Student: How can a small helical binder grip a site made mostly of loops, where acidic side chains and exposed backbone mix with hydrophobic groups? The target is an Lcl C-terminal domain-containing protein from a Porticoccaceae bacterium.

Target: MDKVGGGVAGFDFTKLDSAGNDLAASAGSWSCVRDNHTGLIWEVKKSSGLHDSGSKFTWYSSDASNNGGDAGVADITNLCHGYTSGDSTTYCNTEAFVARVNAAGLCGASDWRLPAREELRSIVHYGADNSPRVDTDYFPNTSAFYWSSTPSVETAPYKSWGVGFNGGGDDRYLRSEFYRVRLVRDAGSSIE

Starting binder: SNEPRKFTLQEIYDIMKEVLSPEELELLRDNGGSELYEMLYLMGGTEEELKKIIREFYDEKMQ

A model of the two together, with the target as the first chain:
Amino acid sequence: MDKVGGGVAGFDFTKLDSAGNDLAASAGSWSCVRDNHTGLIWEVKKSSGLHDSGSKFTWYSSDASNNGGDAGVADITNLCHGYTSGDSTTYCNTEAFVARVNAAGLCGASDWRLPAREELRSIVHYGADNSPRVDTDYFPNTSAFYWSSTPSVETAPYKSWGVGFNGGGDDRYLRSEFYRVRLVRDAGSSIE
Amino acid sequence: SNEPRKFTLQEIYDIMKEVLSPEELELLRDNGGSELYEMLYLMGGTEEELKKIIREFYDEKMQ
């Protein structure tokens, strides 16, 4: 069966511009990727700015029903783009970053969120011979560990799951540790 | 705060910042910091006890 877009192995991706419009597979610049299998739309990481892949974040969620009993760490040092001491909206935690990306309207949308563990795993290229284990023609600037929204609830309820793109594995990490973030959204909100 | 209690992860980080420099915090992260953090979270205590443990742990690791 022919792909809708492109990608290595069985992946099927479409590049999106900064307004969320489809681009050709040959496009040299893009802001998001739609996974044509899952319908998920992914943030593309860059080498600078709000979407700088080098920015690192603590895990933080103020939603007690979904954080496993500890919100994590919100007030942390300058390891992300735009940090300004005393301005909590610029802090280097997952919740604040989500809010900033939504305020910026990435790819014409404002319903971005931290991906679940399984959603992050869905773009891991397990068959890759080399690191990083992702289709780098669609997801450049991807290495090391990325936070998921999935709390560890049974054995270590103060940790959260992350996924490593160097090896493709996942593990639970203490929420005070610093990892990268790639946001996701559902395509089902197309009437925006 | 003289009374022993449990601390949130944020509170433990704030205590660590009072005891360790930014450079020391970075080095601790790579040298057993997660184990110390988890131990303090599970153990609790007084703020002064945690400060002492943090300083001693760091000094032992970074000799």

Tutor: It must cover greasy surfaces while leaving polar groups with partners. All structures and binding outcomes here are computed, not measured. Residues we number 69 or higher are the target's, and the rest are the binder's.

Student: In the first helix, Q10 touches V73 and hydrogen-bonds to the A74 and D75 backbone, while Y13 contacts I76. In the third, Y37 meets S176 and L42 meets Y158. What about Q to V at position 10, Y to I at 13, Y to K at 37 and L to V at 42?

Tutor: That mutant is predicted to bind far more weakly, with no reliable placement. Valine cannot make glutamine's side-chain hydrogen bonds, but any of these mutations could be responsible.

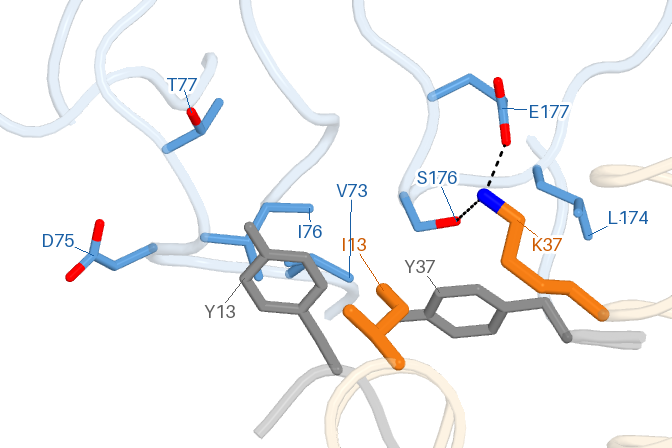
Y to K at 37 and Y to I at 13 near I76 and S176, with old side chains gray, new ones orange and target residues blue. Dashes in these pictures mark polar contacts in a single prediction; the text counts only contacts that most of the models share.

Student: Y41 hydrogen-bonds to D70 and rests against Y158. Suppose we combine Y to Q at 41 with Q to Y at 10?

Tutor: The modelled interface deteriorates sharply, leaving the pose uncertain. Perhaps a ring fits poorly beside the loop backbone, or Y158 misses its aromatic neighbor.

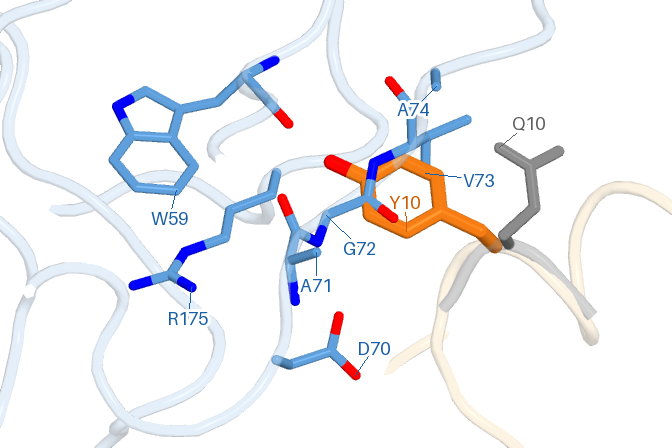
Q to Y at 10 near G72, V73 and A74, with the mutant overlaid on the parent's pose.

Student: L9 nestles among D70, G72, Y158 and R175. E38 contacts and hydrogen-bonds to Y158, and forms a salt bridge with K159. What of L to T at 9 and E to W at 38?

Tutor: They are expected to reduce affinity greatly, and no dependable pose emerges. Threonine may underfill leucine's niche, while tryptophan gives up the charge pairing.

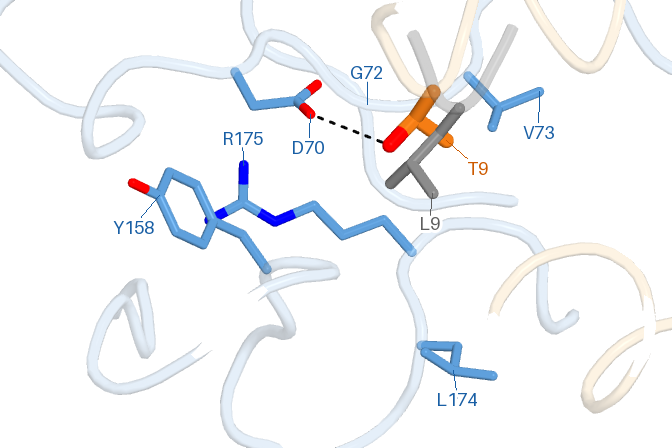
L to T at 9 among D70, G72, Y158 and R175.

Student: At those same contact points, how about L to K at 9, Y to F at 13, Y to I at 37 and Y to A at 41?

Tutor: The set is predicted to weaken binding, without a trustworthy pose. Burying a charge at 9 and removing the ring at 41 are plausible costs.

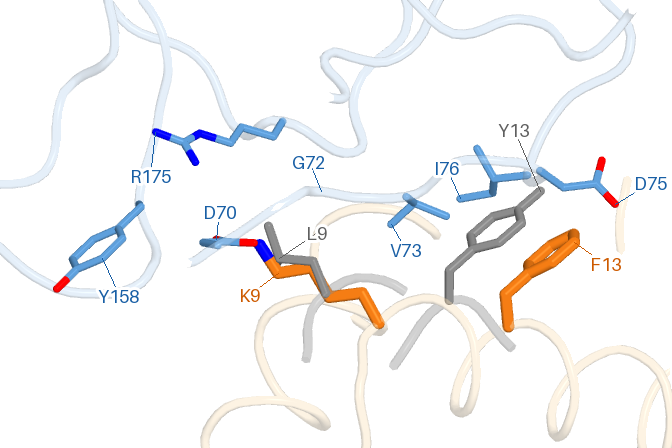
L to K at 9 and Y to F at 13 near D70, I76 and Y158.

Student: K17 grazes D75, and S34 hydrogen-bonds to E177. Consider K to N at 17, S to K at 34, Y to R at 41 and L to H at 42.

Tutor: Weaker binding is predicted, and the placement is unclear. Adding positive charge near acidic loops may not repay disturbing the packing around Y158.

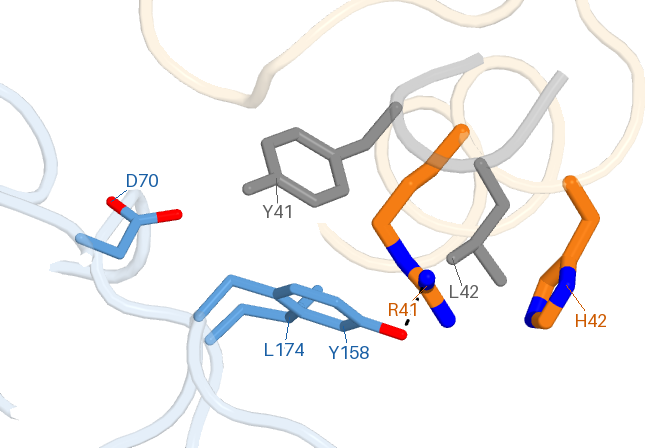
Y to R at 41 and L to H at 42 near D70 and Y158.

Student: What if the residues against the G72 loop grow, with L to Y at 9 and Q to R at 10?

Tutor: The modelled interface deteriorates badly. Crowding is possible, though there is no credible pose to check.

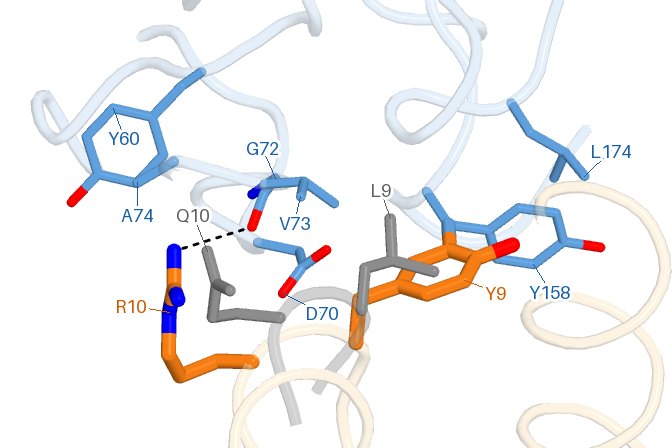
L to Y at 9 and Q to R at 10 near G72, V73 and Y158.

Student: Y37 lies against S176, and E47 has no lasting target contact. What do Y to F at 37 and E to D at 47 do?

Tutor: They are predicted to strengthen binding greatly, giving a new parent sequence. F37 reaches I76 as well as S176. Q10 gains a hydrogen bond to D75 and K17 a salt bridge with it, although Y41 loses its bond to D70. Shedding the hydroxyl probably suits the greasy I76, but the mutations are not tested separately.

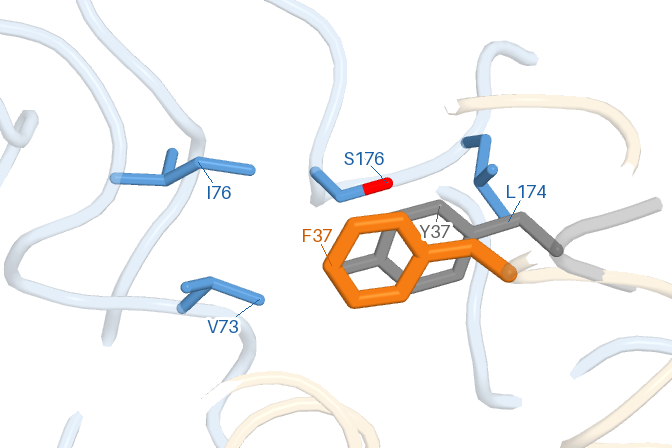
Y to F at 37 near V73, I76 and S176.

Student: Y13 now covers V73, D75 and I76, and E38 still holds Y158 and K159. What about Y to I at 13 with E to Y at 38?

Tutor: This mutant is predicted to bind much more weakly. I13 no longer touches D75. Y38 keeps a hydrogen bond to Y158 and reaches L174, but forfeits the salt bridge, which may contribute.

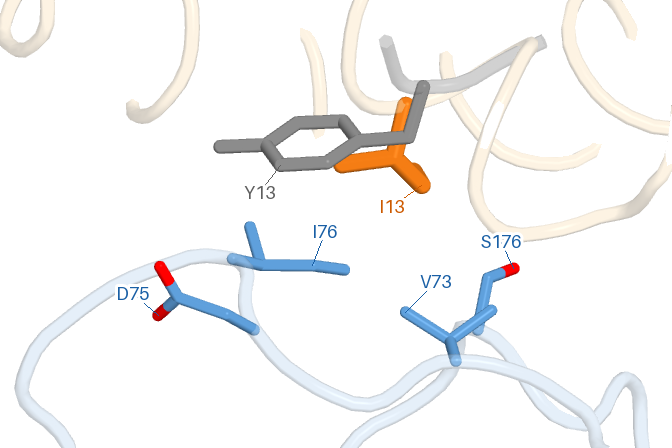
Y to I at 13 near V73, D75 and I76.

Student: Neither I15 nor G33 consistently touches the target. What happens with I to G at 15 and G to M at 33?

Tutor: The modelled interface improves, and both enter the parent sequence. M33 reaches I76, while G15 makes no steady contact. Extra hydrophobic cover for I76 is the likelier cause.

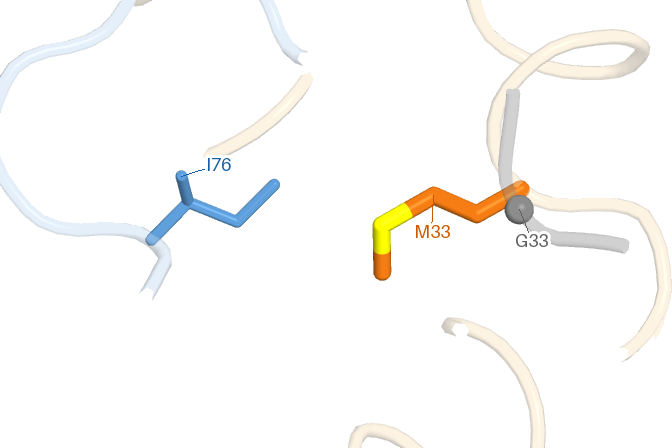
G to M at 33 beside I76.

Student: L9 keeps its niche, with a backbone hydrogen bond to D70, and F37 touches V73, I76 and S176. Suppose we take L to F at 9 and F to Y at 37?

Tutor: That is expected to reduce affinity substantially. F9 adds L174, but Y37 loses V73, and Q10 loses V73 and its hydrogen bonds to A74 and D75. The bulkier ring or the restored hydroxyl may shift the binder against this loop.

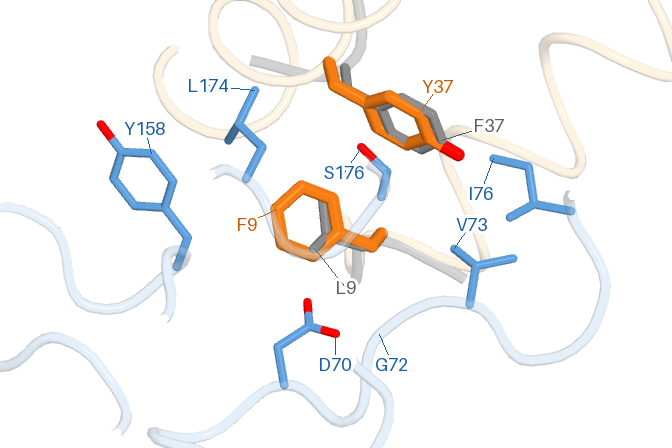
L to F at 9 and F to Y at 37 near V73, I76 and Y158.

Student: With M33 on I76 and E38 on Y158 and K159, what of M to V at 33 and E to Q at 38?

Tutor: Much weaker binding is predicted. V33 falls short of I76, and Q38 touches Y158 without the hydrogen bond or salt bridge. Both reach and charge may matter.

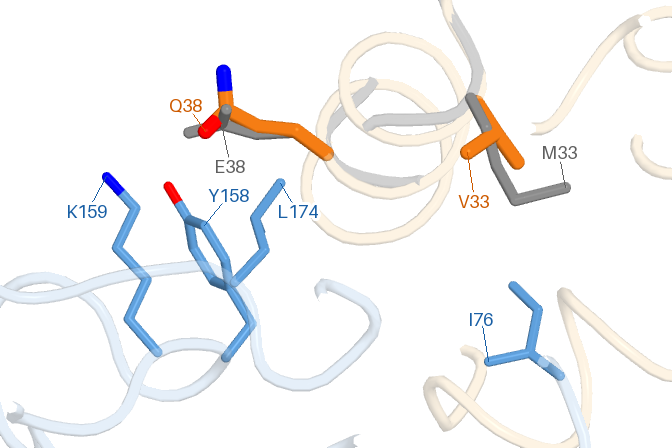
E to Q at 38 and M to V at 33 near I76, Y158 and K159.

Student: S34 both touches and hydrogen-bonds to E177. Consider S to T at 34, plus L to I at 9, F to L at 37 and E to F at 38.

Tutor: The modelled interface deteriorates severely, with no convincing pose. Isoleucine and threonine branch close to the backbone, which may fit poorly, but their effects cannot be separated from the others.

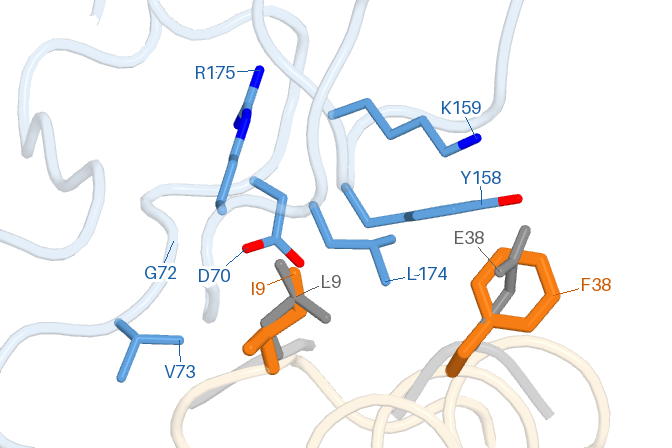
L to I at 9 and E to F at 38 near D70, Y158 and K159.

Student: How about L to M at 9, in its niche, with V to E at 19, which has no regular target contact?

Tutor: The pair is predicted to weaken binding. M9 keeps leucine's partners and adds S176, and Y41 regains its bond to D70, while Q10 loses V73. These contacts don't readily explain the result.

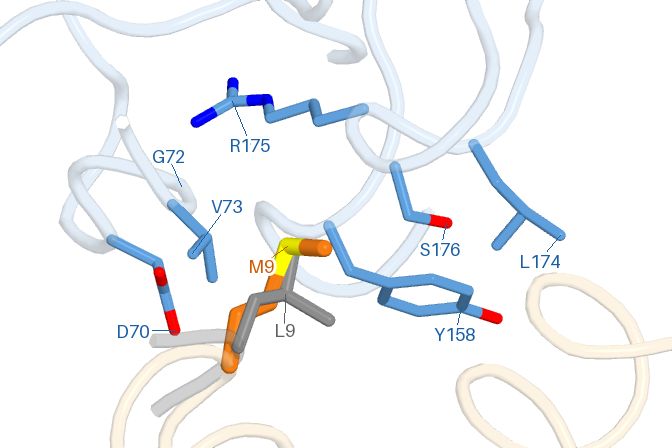
L to M at 9 near D70, Y158, R175 and S176.

Student: Y41 still rests on Y158, Q10 on the V73 loop and S34 on E177. What about L to V at 9, Q to W at 10, S to P at 34 and Y to W at 41?

Tutor: A large drop in affinity is expected, and the pose is unresolved. Proline may disturb the helix, and the tryptophans may crowd the loops.

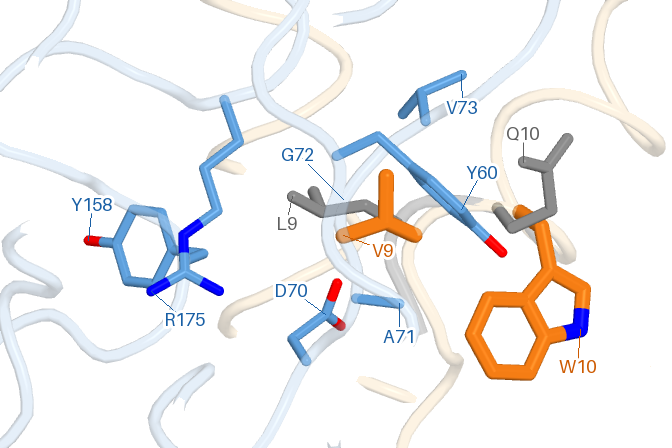
L to V at 9 and Q to W at 10 near G72, V73 and Y158, overlaid on the parent's pose.

Student: Y13 spans V73, D75 and I76, and L42 touches Y158. What of Y to L at 13 and L to E at 42?

Tutor: This mutant is predicted to bind more weakly. L13 loses D75, while E42 gains a hydrogen bond to Y158. That bond may not repay stripping water from a carboxylate.

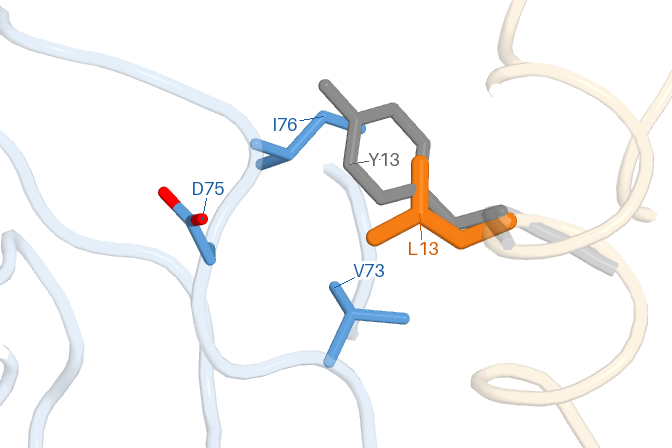
Y to L at 13 near V73, D75 and I76.

Student: T8, in a loop, just brushes D70, while M16 and L25 lack steady target contacts. Consider T to K at 8, Y to A at 13, M to I at 16 and L to I at 25.

Tutor: Together they are expected to enhance affinity, and all join the parent sequence. K8 touches D70 and hydrogen-bonds to the G69 backbone. A13, I16, K17 and I25 surround I76, I25 also meets T77, and R29 reaches L79. Alanine may make room for I76 to settle among the helices, though no mutation earns the credit alone.

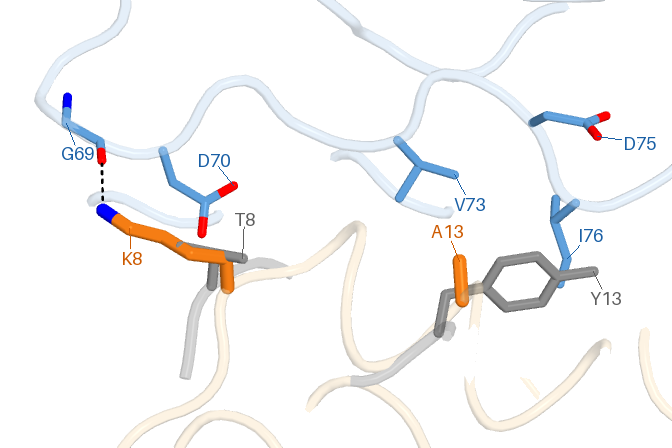
Y to A at 13 and T to K at 8 near G69, D70 and I76.

Student: F37 now touches V73 and S176. E38 touches L174 and Y158, hydrogen-bonding to the latter. What about F to L at 37 and E to K at 38?

Tutor: The modelled interface deteriorates. L37 loses V73, K38 loses the hydrogen bond, and S34 lets go of E177. Leucine may be too small, and lysine may be repelled by K159.

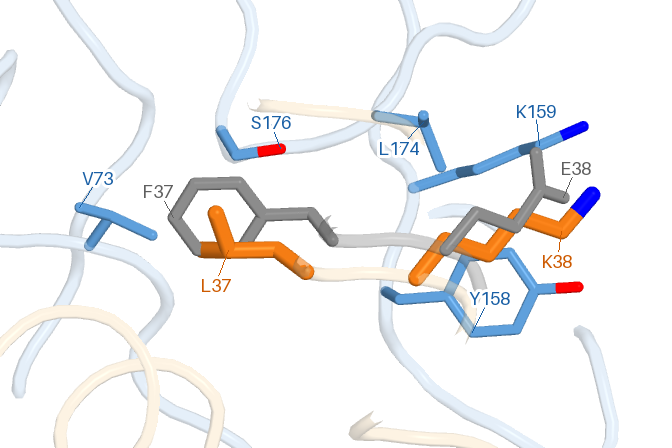
E to K at 38 and F to L at 37 near V73, Y158 and K159.

Student: Which design is best overall?

Tutor: The current parent sequence, which has a confidently modelled interface and is predicted to bind far more tightly than the start.

Final binder: SNEPRKFKLQEIADGIKEVLSPEEIELLRDNGMSELFEMLYLMGGTDEELKKIIREFYDEKMQ

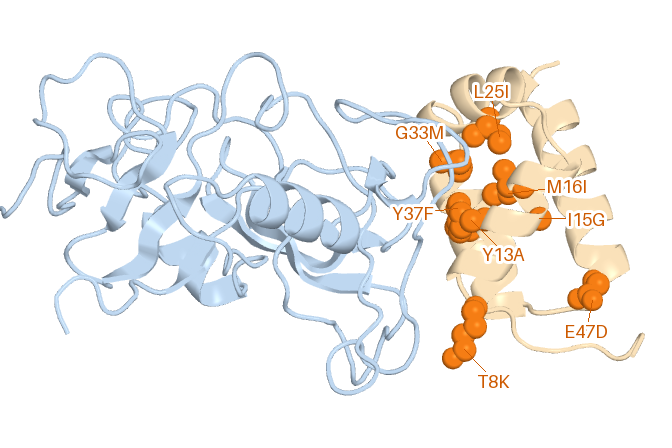
The final complex, with the target pale blue, the binder pale orange and side chains that differ from the start as orange spheres.

Student: What does this target want from a binder?

Tutor: The predictions favor hydrophobic cover for I76 from I16, I25 and M33, with a small residue at 13 in that setting. They favor leucine at 9 between the G72 loop and Y158, phenylalanine at 37 against V73, and Y41 and L42 on Y158. Polar anchors complete the interface: K8 to the G69 backbone, Q10 to the A74 and D75 backbone, K17 to D75, S34 to E177, and E38 to Y158, although its K159 salt bridge is absent from the final model.

They disfavor replacing L9, Q10 or E38, restoring the hydroxyl at 37, and putting charges at 41 or 42. Since every mutant combines mutations, each preference remains an inference.